Biochemist: The target is a Brevundimonas protein annotated as polyketide cyclase / dehydrase and lipid transport.

Target sequence: MDFRVENKIGVPATSDALWEVLSDLGRWPHWNPVFVEAEGALGFGAPLSLVERIEGLGERRVQARLGDWVPYSKLVWAEKRGWQFTSTRYVLIDEIARGSCIVTNGEIYGGMRGESWFMKHRRSLRLACETMNEALRDQALARES

Starting minibinder: DSLLMELLKELLEAYKNPKKGESKQKAFKKIQQNFISKAKKSGIDEATFQKYIRIIYRLVYKAVKENKSDDEVIKEFKKLQ

Structural biologist: Every structure and outcome here is computed rather than measured, with effects on binding inferred from how the modelled complexes score.

Biochemist: What does Q25→A do, in the binder's second helix?

Structural biologist: It is predicted to be very harmful. Glutamine lies against target S15 and hydrogen-bonds to S73 and the backbone of Y72, I93 and E95. Alanine has neither the reach nor the amide, and only grazes this site. Binder Y57 also loses its hydrogen bond to target P71. The polar network probably anchors the helix, and the starting design remains the baseline.

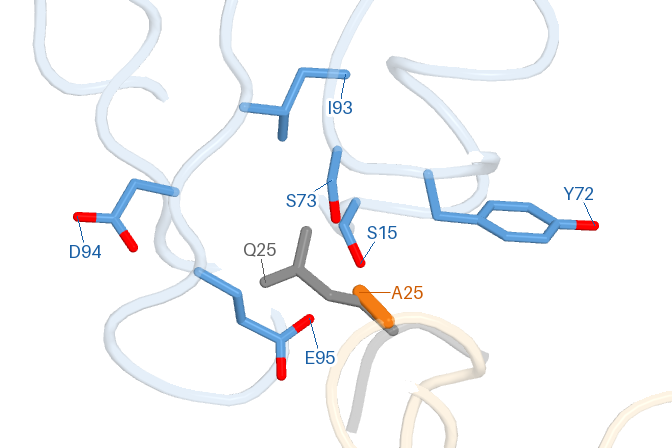
Q25→A near target S15, Y72, S73, I93 and E95, with the old side chain gray, the new one orange and target residues blue. Throughout, dashed lines are the polar contacts of just the one model drawn; the text follows the consensus of the predictions, so the two can differ.

Biochemist: And K62→F, in the third helix?

Structural biologist: That swap is predicted to be harmless, with no real gain, so it is not kept. Lysine rests against target L42 and W69 and hydrogen-bonds to the L42 backbone. Phenylalanine touches both residues but cannot make the bond. Hydrophobic contact may make up the difference.

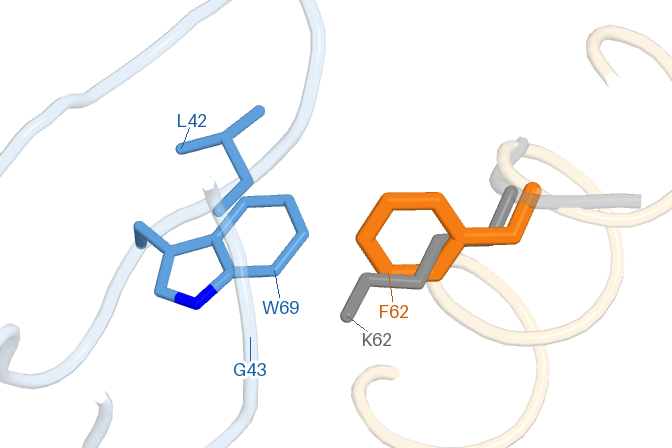
K62→F beside target L42, G43 and W69.

Biochemist: What about K65→F, a turn further along?

Structural biologist: This mutant is far inferior by the score. Lysine forms a salt bridge with target E20, whereas phenylalanine simply leans on E20 and W19. Elsewhere, binder F28 gains contact with target P71 and Y72, while binder Y15 loses Y72. Putting an uncharged ring beside a carboxylate in place of its partner is the likely cost.

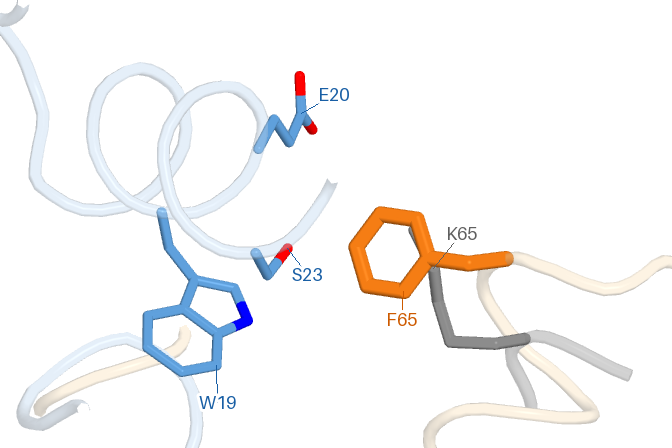
K65→F with target W19, E20 and S23.

Biochemist: How does S23→K fare, in the binder loop before the second helix?

Structural biologist: It is predicted to do great harm. The serine hydrogen-bonds to target E95. Lysine might seem a natural partner for that glutamate, but the mutant has no reliably modelled binding position, so its contacts cannot be interpreted. A short side chain may be needed here, though the cause is uncertain.

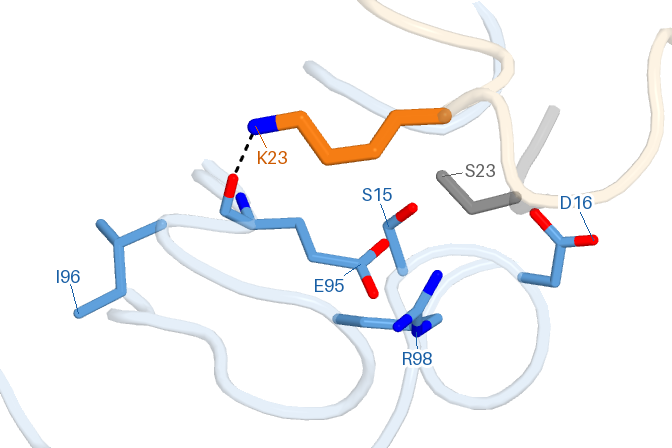
Binder S23→K with target S15, D16, E95 and R98.

Biochemist: Back in the third helix, what comes of R58→F?

Structural biologist: The result is inferior by the score. Arginine lies along target W69, hydrogen-bonds to its backbone and forms a salt bridge with D68. Phenylalanine touches W69 and G43 but offers no polar interaction. Binder Y57 and K62 also lose their hydrogen bonds to the target backbone, so the disturbance seems to spread.

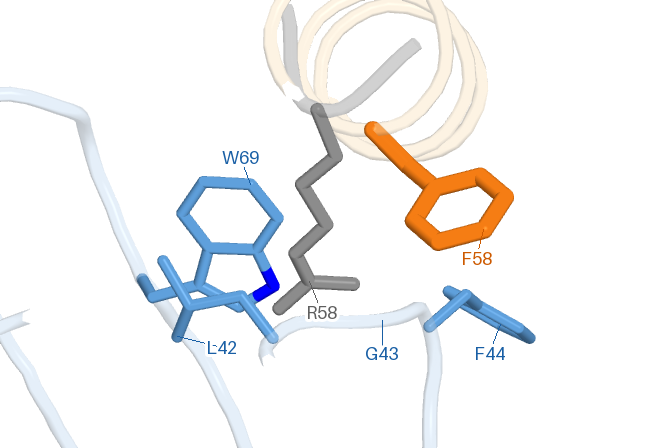
R58→F near target L42, G43, F44 and W69, with the old binder overlaid on the new pose.

Biochemist: And R54→H, one turn earlier?

Structural biologist: By the score it is level with the baseline, and it is not adopted. Histidine keeps the contact with target V70 but gives up the salt bridge to D68. It also removes a positive charge close to target K74, so lost attraction and relieved repulsion may cancel.

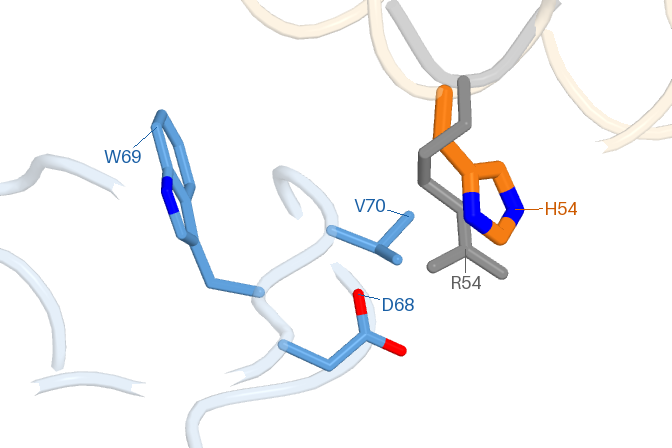
R54→H next to target D68, W69 and V70.

Biochemist: What happens with Y57→M, in the same helix?

Structural biologist: The swap is predicted to be helpful, and this mutant becomes the baseline. Tyrosine touches target V70 and P71 and hydrogen-bonds to the P71 backbone. Methionine retains only the nonpolar contact with P71, so the contacts do not explain the gain. Possibly the tyrosine hydroxyl is awkward to accommodate despite its bond.

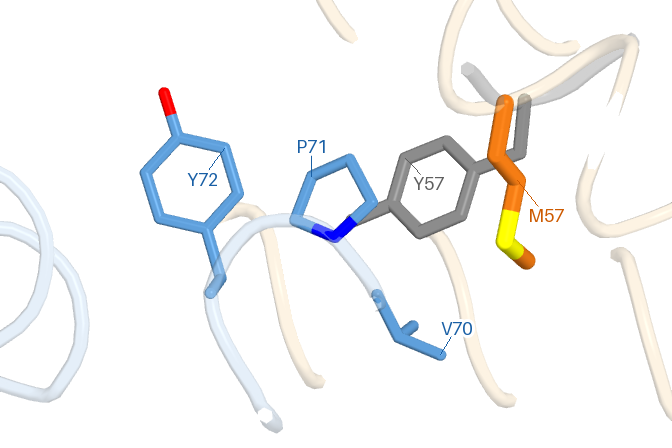
Y57→M alongside target V70, P71 and Y72.

Biochemist: With M57 in place, what does R58→L do?

Structural biologist: The prediction is that it is harmful. Leucine sits against target W69 and P71, without arginine's salt bridge to D68 or hydrogen bond to the W69 backbone. Binder K62 also loses its hold on target L42. Nonpolar contact seems a poor substitute for those polar links.

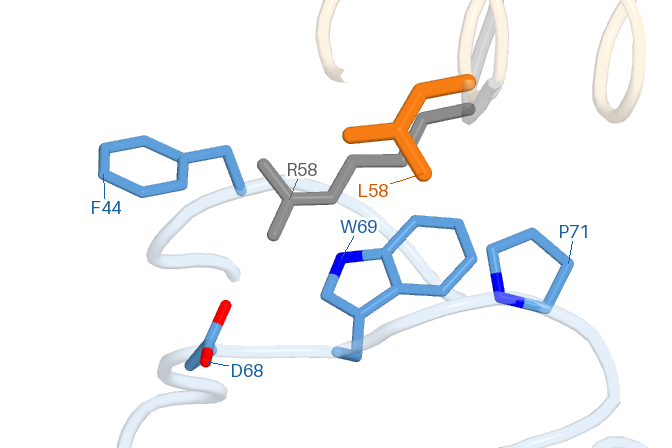
R58→L among target F44, D68, W69 and P71.

Biochemist: And R58→M?

Structural biologist: It too is inferior to the baseline by the score. Methionine is long and flexible and reaches target F44 as well as W69, but it cannot replace arginine's charged tip. Binder K62 also stops nestling against target L42 and W69. Length alone apparently does not suffice, so R58 stays.

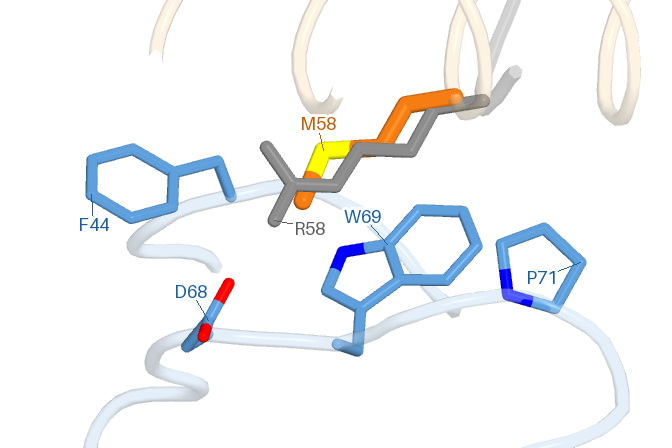
R58→M among target F44, D68, W69 and P71.

Biochemist: What about K62→L?

Structural biologist: This mutant is superior by the score and takes over as the baseline, carrying M57 with it. Leucine gives up the hydrogen bond to the target L42 backbone, keeps contact with L42 and W69, and adds F44. Binder I55 and R58 now meet F44 too. A compact hydrophobic side chain probably lets the helix settle against this greasy patch.

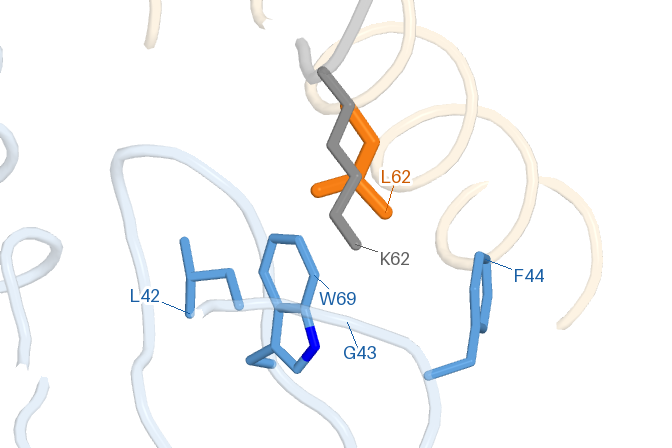
K62→L beside target L42, F44 and W69.

Biochemist: How does R54→H behave on this baseline?

Structural biologist: Again it is predicted to be harmless, without being an improvement. Here arginine touches target V70 and D68 and forms a salt bridge with the latter, while histidine keeps only V70. That bridge looks dispensable, perhaps because binder R58 still pairs with D68. The baseline retains R54.

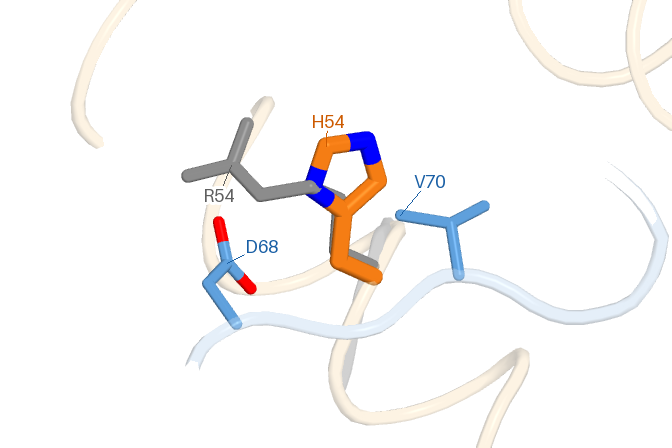
R54→H next to target D68 and V70.

Biochemist: What is the effect of R58→G?

Structural biologist: A harmful one, according to the prediction. Without a side chain, the position loses its links to target D68 and W69 and only brushes the nearby surface. Binder I55 loses target F44, and the salt bridge from binder K29 to target D94 disappears. Glycine also tends to destabilize helices, which could add to the cost.

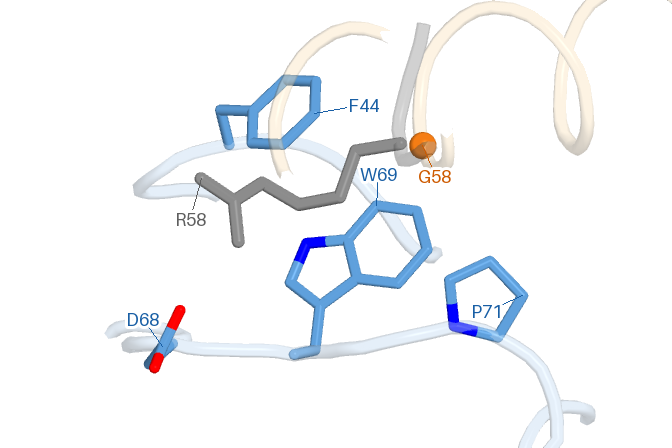
R58→G with target F44, D68, W69 and P71.

Biochemist: And I55→L, also in the third helix?

Structural biologist: The score is essentially unchanged, so I55 stays. Isoleucine and leucine both rest against target F44. They are similar in size and hydrophobicity, and the ring seems indifferent to where the side chain branches.

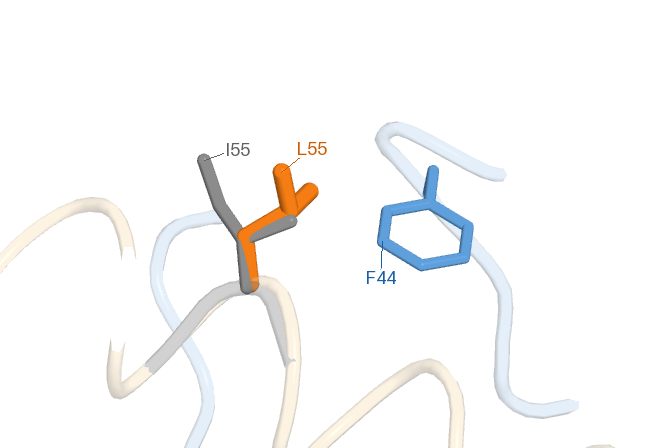
I55→L beside target F44.

Biochemist: What does E22→K do in the binder loop?

Structural biologist: It comes out inferior by the score. Glutamate only skims target R98, and lysine has no consistent contact with the target, although binder K26 gains one with target E95. Reversing the charge near R98 could be unfavorable, or the lysine-rich loop could shift, but such sparse contacts cannot settle it.

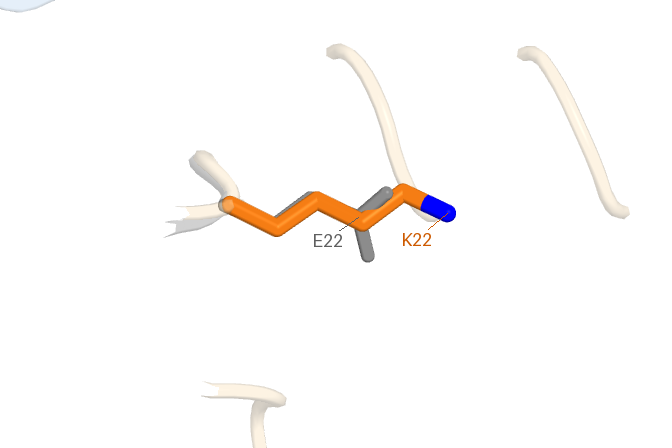
E22→K, with no target residue near enough to be shown.

Biochemist: Returning to the second helix, what about Q25→S?

Structural biologist: That is predicted to be harmful. Serine is polar, but appears too short to reproduce glutamine's hydrogen bonds to target S73 and the backbone of Y72, I93 and E95. Like alanine, it makes only glancing contact. The bridge between binder K29 and target D94 is lost as well, and Q25 is retained.

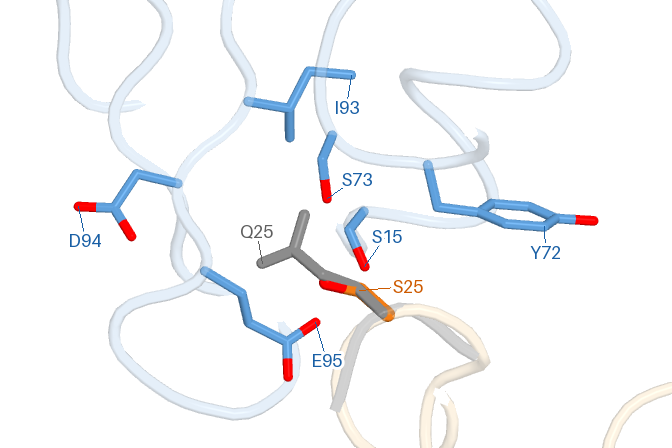
Q25→S near target S15, Y72, S73, I93 and E95.

Biochemist: And E13→S, in the first helix?

Structural biologist: The prediction calls it harmless, with nothing gained, and the baseline stands. Neither side chain touches the target consistently, which probably explains why removing the charge matters so little.

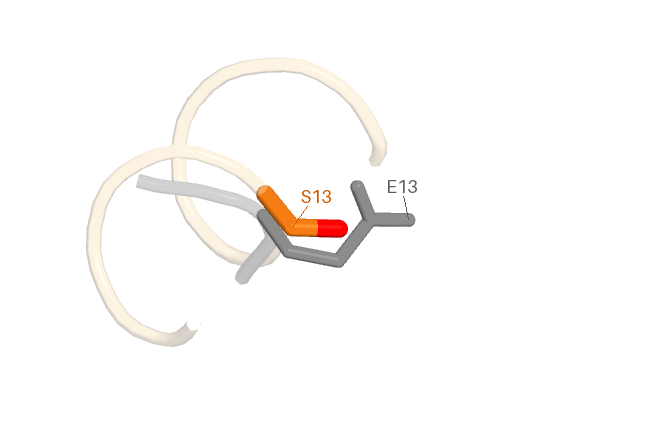
E13→S, with no target residue within the range shown.

Biochemist: How does R58→K compare?

Structural biologist: It ties with the baseline by the score, so arginine stays. Lysine preserves the salt bridge to target D68, the hydrogen bond to the W69 backbone and the contacts with F44 and W69. Set beside phenylalanine, leucine, methionine and glycine, this suggests the position needs a long side chain with a positive tip.

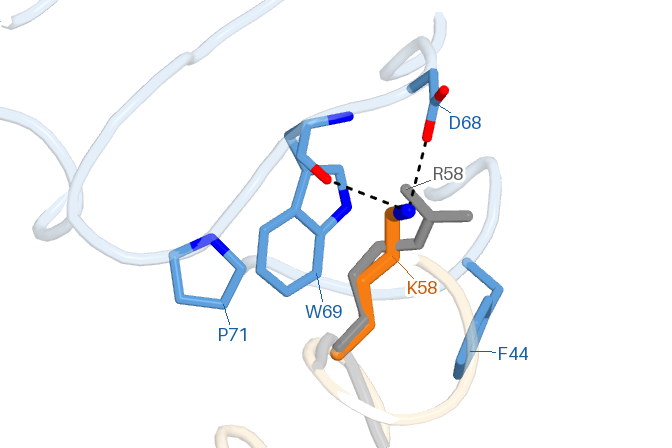
R58→K among target F44, D68, W69 and P71.

Biochemist: What about M57→F?

Structural biologist: The swap is predicted to be harmless, but brings no advantage and is not kept. Both side chains lie against target P71. Elsewhere, binder Y15 loses target Y72, and binder K24 trades its salt bridge to target D16 for simple contact. Since a ring is tolerated, tyrosine's earlier disadvantage may lie in its hydroxyl, though the baselines differ.

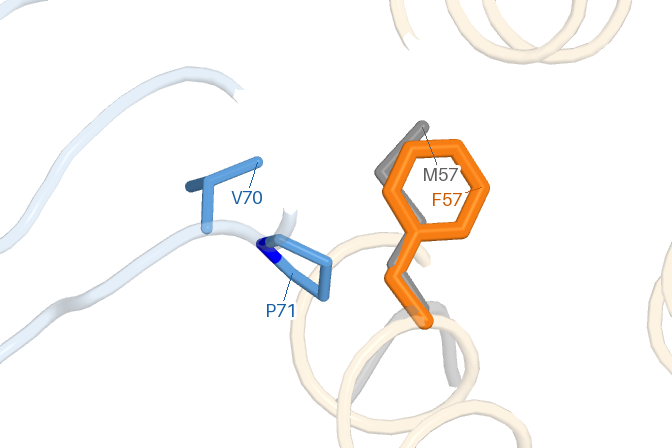
M57→F alongside target V70 and P71.

Biochemist: And L62→F?

Structural biologist: By the score, this mutant is inferior. Phenylalanine touches target L42, F44 and W69, as leucine does, and adds G43, but binder M57 loses target P71. The larger ring may nudge the helix out of place. That fits phenylalanine merely matching lysine earlier: leucine's size and shape seem to matter along with its hydrophobicity.

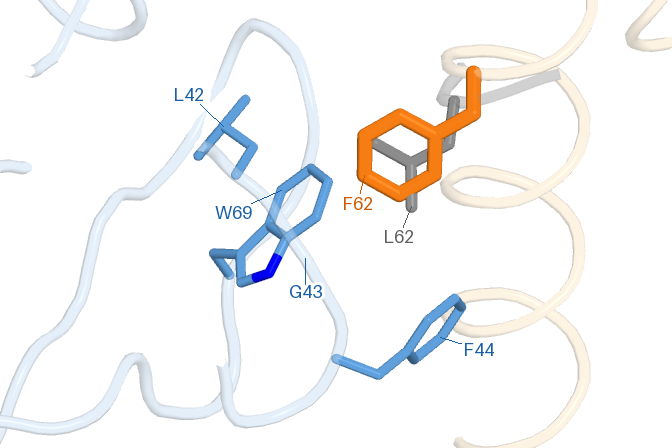
L62→F beside target L42, G43, F44 and W69.

Biochemist: Which design is best overall?

Structural biologist: The one carrying Y57→M + K62→L. It is superior to the start by the score, and its interface is modelled with confidence.

Final sequence: DSLLMELLKELLEAYKNPKKGESKQKAFKKIQQNFISKAKKSGIDEATFQKYIRIIMRLVYLAVKENKSDDEVIKEFKKLQ

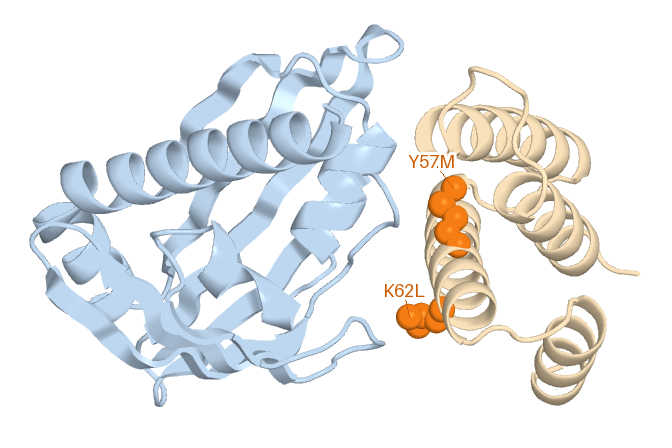
The final complex, with the target pale blue, the binder pale orange and the side chains changed from the start as orange spheres.

Biochemist: So what does this target want from a binder?

Structural biologist: The predictions favor well-placed polar anchors around a hydrophobic patch. Binder Q25 supplies an amide that reaches target S73 and the neighboring backbone, and binder S23 offers a small hydroxyl to target E95. Position 58 suits arginine or lysine, pairing with target D68 and bonding to the W69 backbone, while binder K65 pairs with target E20.

For the nonpolar surface, the models favor leucine at 62 against target L42, F44 and W69, methionine or phenylalanine at 57 against P71, and isoleucine or leucine at 55 against F44. Position 54 tolerates histidine, and position 13 serine. Binder Y61 contacts target W19, L42, W69, P71 and Y72, and binder K24 and K29 pair with target D16 and D94, but no swap tests their importance.

The predictions argue against shortening Q25, removing the positive charge at 58, putting phenylalanine in place of L62 or K65, and introducing lysine at loop positions 22 or 23.